Varying a minibinder against the exodeoxyribonuclease 7 small subunit

The starting design was an 84-residue minibinder that rested two helices against the small subunit of exodeoxyribonuclease 7 from Cutibacterium acnes. Its first helix ran along the target's helical surface, while the second covered a neighboring patch.

Target sequence: MTDTTPNSAPEEPEITYEAARDELVEIVTRLESGGISLAETMTLWERGEKLADICQSWLNGARARIEAARSDAETAQP

Starting binder: SGLLRRLQRRLTNIAFGAVVDGAIILLALVRNSDSRADKQAYLREALAELRRMKRIARASGDRRLKAAVRRWRRVYLREVRANR

On the binder's first helix, Leu11 sat among the target's Leu24, Val28, Trp45, Gly48 and Glu49, with salt bridges from Arg10 and Asp21 on either side. The second helix faced the target from Arg21 to Glu32. All structures and binding effects here were computed, and none was tested experimentally. Each design was built from the best so far, called the current lead, and compared with it.

The first design carried Arg10→Leu, replacing a binder arginine that formed a salt bridge with the target's Glu49. Binding was predicted to fall sharply relative to the start. No reliable bound arrangement emerged, but leucine cannot pair with a carboxylate, so the missing charge was a likely cause.

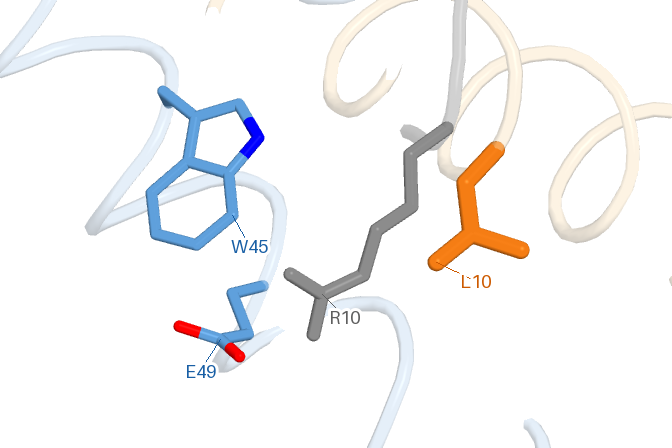
Arg10→Leu beside target Trp45 and Glu49, with the old side chain in gray, the new one in orange and target residues in blue. Throughout, dashed lines are the polar contacts of just the one model drawn; a bond that most other predictions lack is treated as absent in the text.

Asp21→Arg changed an aspartate that lay against the target's Leu59 and paired with its Arg63. This design performed far worse than the start in the predictions and could not be placed with confidence. Reversing the charge probably turned attraction to Arg63 into repulsion.

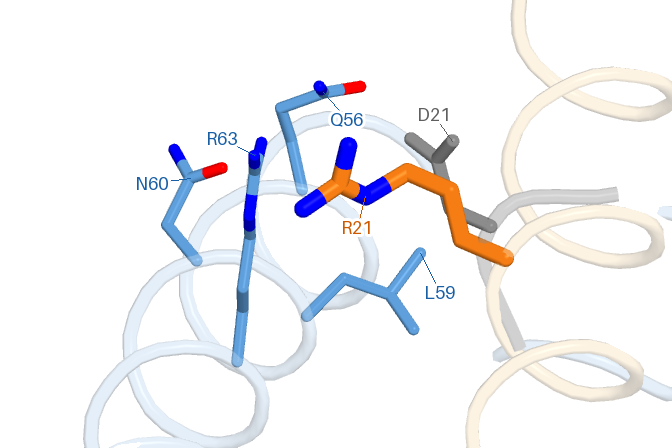
Asp21→Arg with target Gln56, Leu59, Asn60 and Arg63.

Thr12→Asp replaced a threonine that touched the target's Val28 and hydrogen-bonded to its Glu32. In silico, it looked like a large downgrade. The pose was uncertain, though a charged aspartate would lack threonine's hydrogen-bond donor and might repel Glu32.

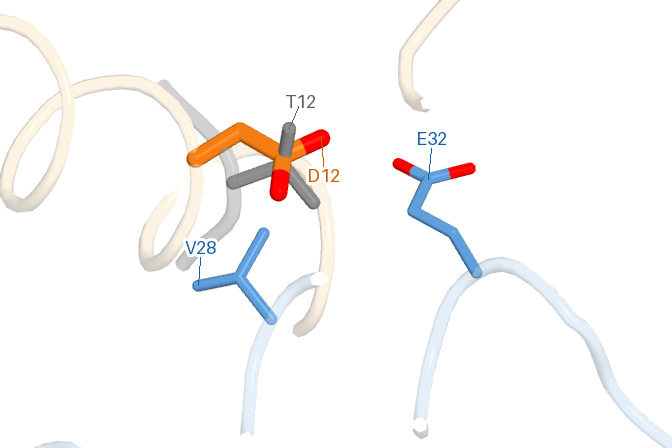
Thr12→Asp with target Val28 and Glu32.

Ile25→Gln altered a side chain nestled against the target's Ala62 and Ile66. With this substitution, binding was expected to decrease. There was no dependable pose to inspect, but a polar amide plausibly suited this hydrophobic patch less well than isoleucine.

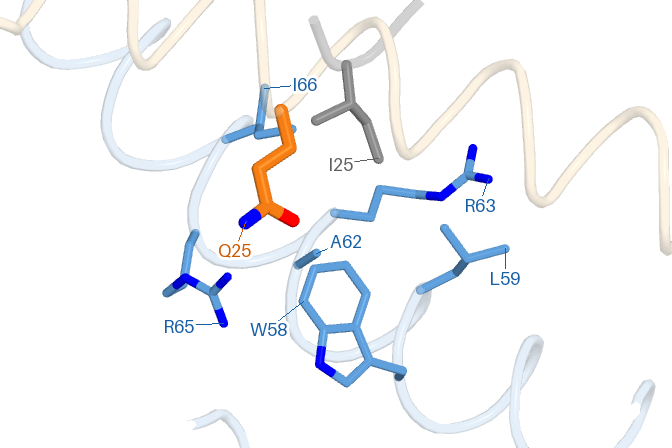
Ile25→Gln with nearby target residues, including Leu59, Ala62 and Ile66.

Asn32→Leu came at the far end of the first helix, where asparagine had no consistent contact with the target. The design was predicted to perform far better than the start and became the current lead. Leu32 rested against the target's Arg70, probably extending the interface along the nonpolar part of that side chain. Leucine also favors helices more than asparagine does, which may have helped.

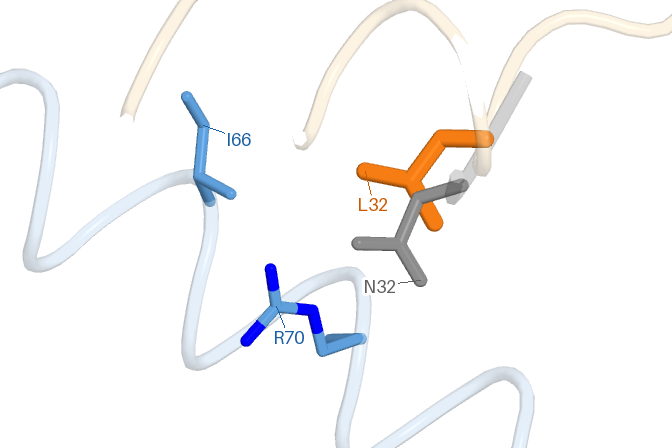
Asn32→Leu with target Ile66 and Arg70.

Leu32→Pro then exchanged the leucine touching the target's Arg70. Computationally, this was a step down from the current lead, so leucine stayed. Proline made no lasting target contact. Elsewhere, binder Glu49 gained a hydrogen bond to target Tyr17, while binder Leu11 lost touch with target Leu24. Reduced packing and proline's tendency to disrupt helices could both have contributed.

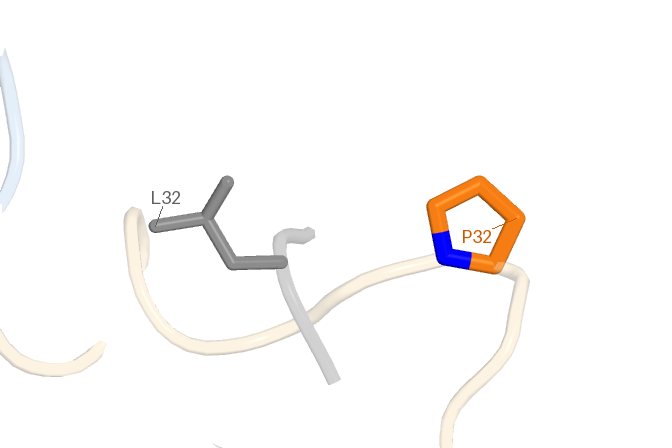
Leu32→Pro, with the previous binder superimposed on the new pose.

Ile25→Glu put an acid where isoleucine now contacted the target's Leu59 and Ile66. Binding was expected to drop far below that of the current lead. Glu25 found no steady partner, and the interface shifted: binder Ile14, Ala18 and Val19 picked up contacts, but the Asp21 bridge to target Arg63 disappeared, as did packing of Leu11 on target Val28 and Leu29 on target Ile66. The cost of burying a charge may have driven the rearrangement.

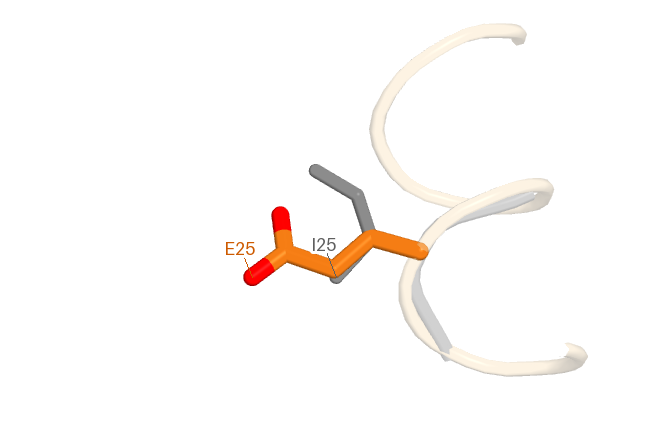
Ile25→Glu, with the previous binder overlaid on the new pose.

Asp21→Ile placed a branched hydrocarbon at the position that touched the target's Leu59 and bridged to Arg63. In the modeling it fared far worse than the current lead, with no trustworthy bound structure. Any packing that isoleucine could offer apparently did not replace the salt bridge.

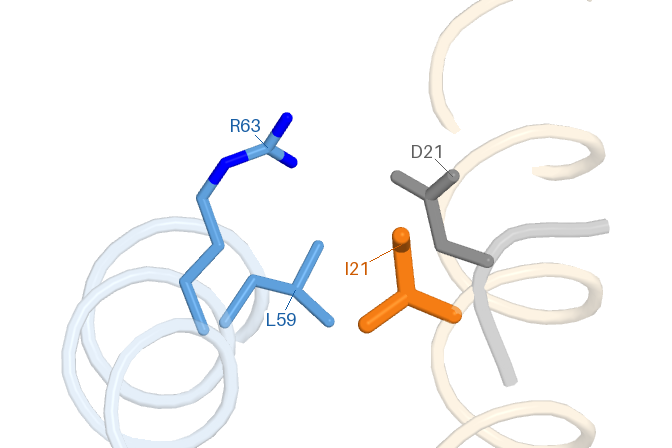
Asp21→Ile with target Leu59 and Arg63.

On the second helix, Ala59→Val enlarged a residue sitting against the target's Thr29. The prediction was a large downgrade. Valine kept that contact and also reached the target's Glu32, so the contacts alone did not explain the result. Crowding or valine's weaker preference for helices may have been responsible.

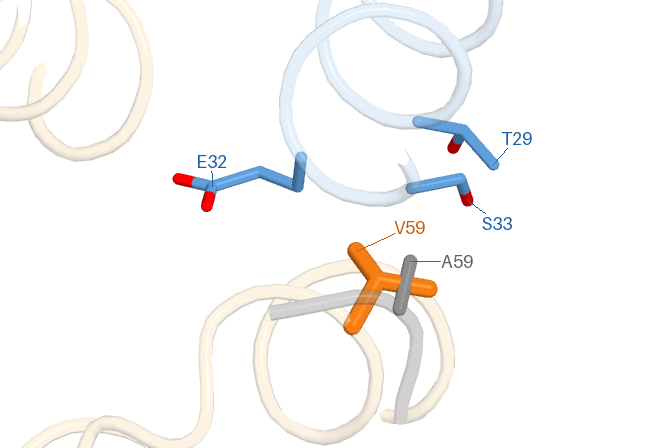
Ala59→Val with target Thr29, Glu32 and Ser33.

Gln8→Glu changed a first-helix residue that only grazed the target's Leu31, Glu32 and Thr41. Predicted binding decreased steeply relative to the current lead. The new carboxylate sat near Glu32, suggesting that repulsion could be costly even at a position with little direct contact.

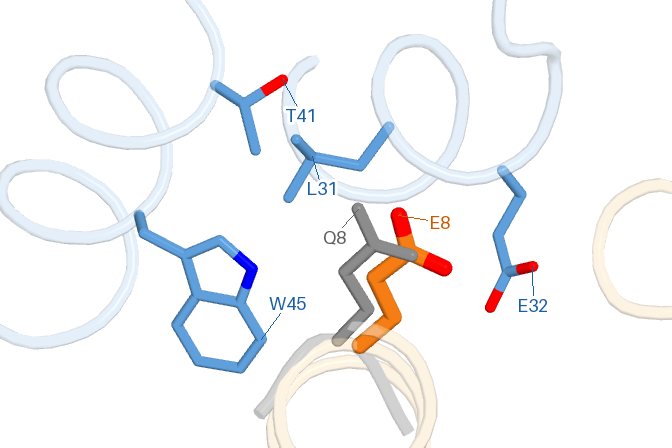
Gln8→Glu with target Leu31, Glu32, Thr41 and Trp45.

Asp21→Leu returned to the aspartate beside the target's Leu59 and Arg63. This design was computed to perform far worse than the current lead, and its placement remained unresolved. Arginine, isoleucine and leucine differ in shape but all lack a negative charge, pointing to the Arg63 salt bridge as the shared loss.

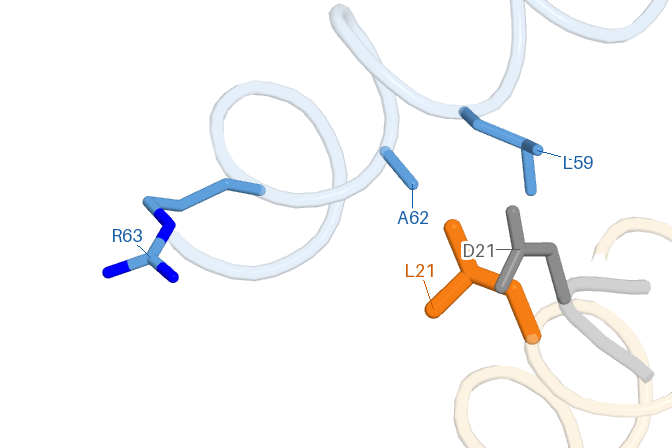
Asp21→Leu with target Leu59, Ala62 and Arg63.

Ile25→Trp introduced an aromatic side chain where isoleucine met the target's Leu59 and Ile66. Checked in silico, it looked like a major setback and yielded no convincing pose. Tryptophan was probably too bulky. Together with glutamine and glutamate, it suggested that this site favored both nonpolar character and moderate size.

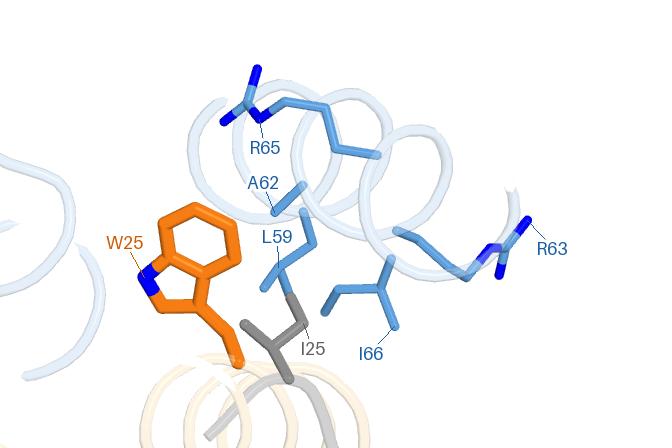
Ile25→Trp with target Leu59, Ala62, Arg63, Arg65 and Ile66.

Arg55→Ser shortened a second-helix residue that, in the current lead, formed a salt bridge with the target's Glu26. Binding was expected to weaken greatly. The complex could not be modeled reliably, but a short, neutral serine could not supply that charge pair and might also have made the helix less stable.

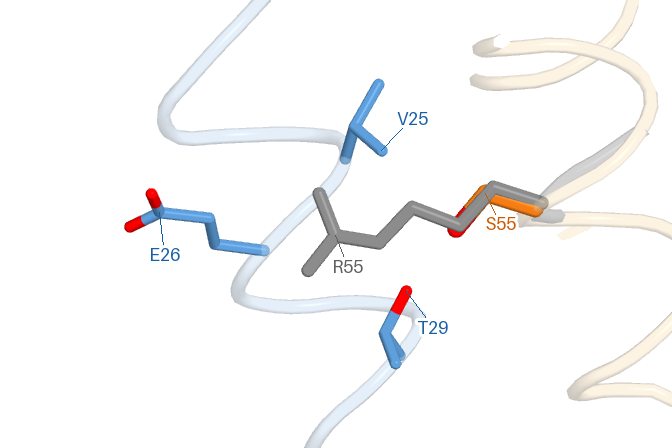
Arg55→Ser with target Val25, Glu26 and Thr29.

Ala28→Asp added a charge on the first helix, where alanine just brushed the target's Ile66 and Arg70. The design performed better in the predictions and became the current lead, carrying Asp28 alongside Leu32. The aspartate settled against Ile66 and formed a salt bridge with Arg70. It probably helped because a positive partner was within reach.

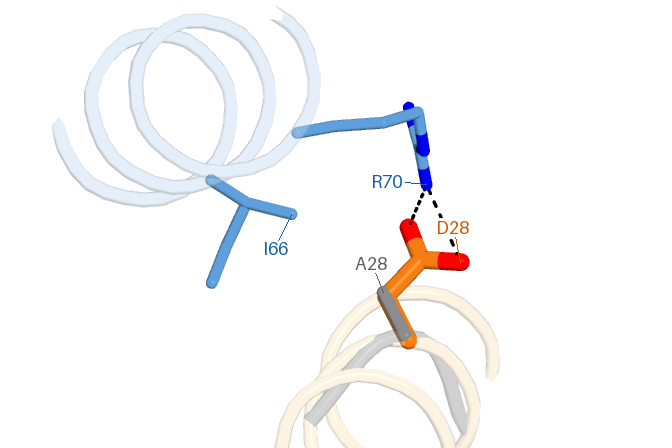
Ala28→Asp with target Ile66 and Arg70.

Leu7→Ala trimmed a first-helix side chain lying on the target's Trp45. Computationally it looked like a wash, and leucine was retained. Alanine still touched Trp45, although binder Gln8 lost its packing against target Leu31. Leucine's extra bulk seemed to add little here.

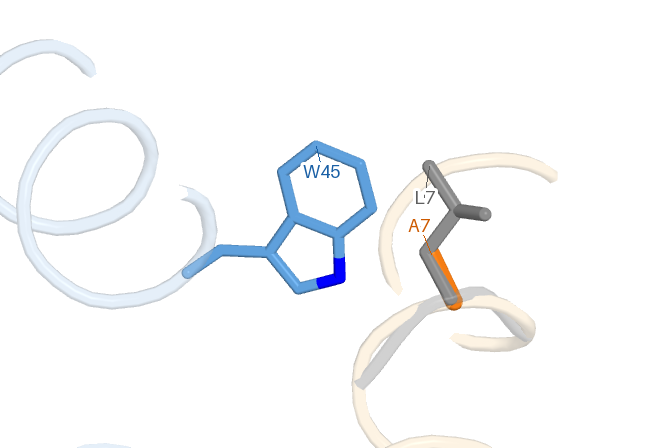
Leu7→Ala with target Trp45.

Asp28→Glu lengthened the acid that contacted the target's Ile66 and paired with Arg70. Binding was expected to stay about level with the current lead, which kept aspartate. Glutamate preserved both interactions, suggesting that charge mattered more than exact length. Elsewhere, binder Arg55 gained contact with target Val25, and binder Gln8 again lost its packing against Leu31.

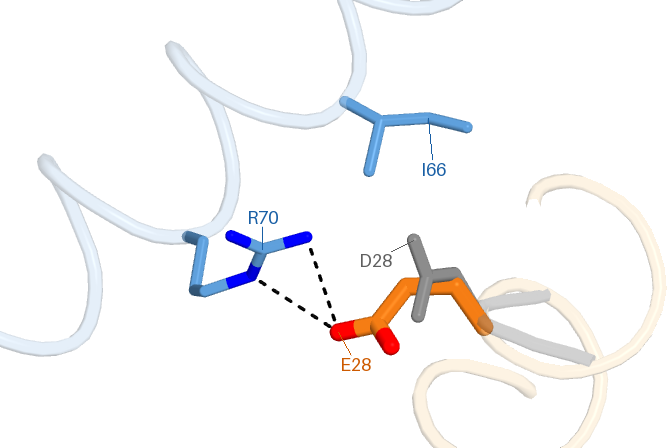
Asp28→Glu with target Ile66 and Arg70.

Glu49→Tyr replaced a glutamate on the binder's second helix that bridged to the target's Arg21. Its predicted performance was worse than the current lead's. Tyrosine lay against the target's Tyr17 and Arg21 and hydrogen-bonded to the latter, but these contacts apparently did not make up for the salt bridge. Binder Gln8 also lost its Leu31 contact, though that had happened in the two preceding designs without an evident penalty.

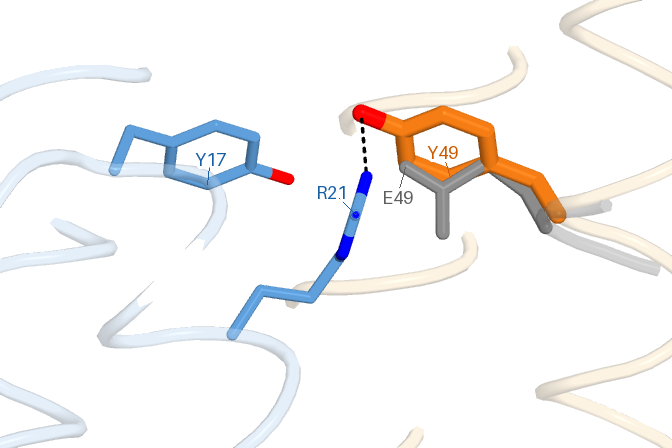
Binder Glu49→Tyr with target Tyr17 and Arg21.

The best design overall combined Asn32→Leu and Ala28→Asp. It was predicted to bind far better than the start, with a confidently modeled interface. In that structure, Asp28 paired with the target's Arg70, while Leu32 joined Asp28 and Leu29 around the target's Ile66.

Final binder: SGLLRRLQRRLTNIAFGAVVDGAIILLDLVRLSDSRADKQAYLREALAELRRMKRIARASGDRRLKAAVRRWRRVYLREVRANR

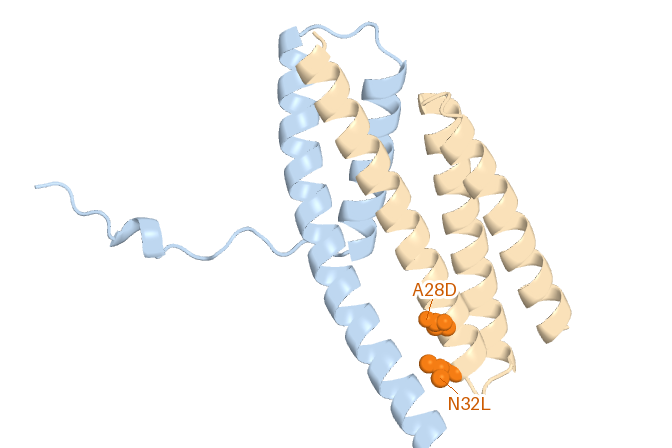
The final complex, with the target in pale blue, the binder in pale orange and side chains that differ from the start as orange spheres.

Against this target, the predictions favored a binder with a nonpolar stripe bordered by matched charges. Binder Leu11 and Ala15 covered the area around target Val28, although neither was varied. Farther along, the preference was for a medium-sized hydrophobic residue at position 25 and leucine at 32, near target Ile66. The favored charges were binder Arg10 opposite target Glu49, Asp21 opposite Arg63, Glu49 opposite Arg21, Arg55 opposite Glu26, and either acid at 28 opposite Arg70. Position 7 tolerated a smaller side chain, while position 59 did much better with alanine than valine.

The predictions argued against trading salt bridges for hydrophobic or neutral side chains, placing acids at binder positions 8 or 12 near target Glu32, putting polar or very bulky residues at 25, and introducing proline at 32.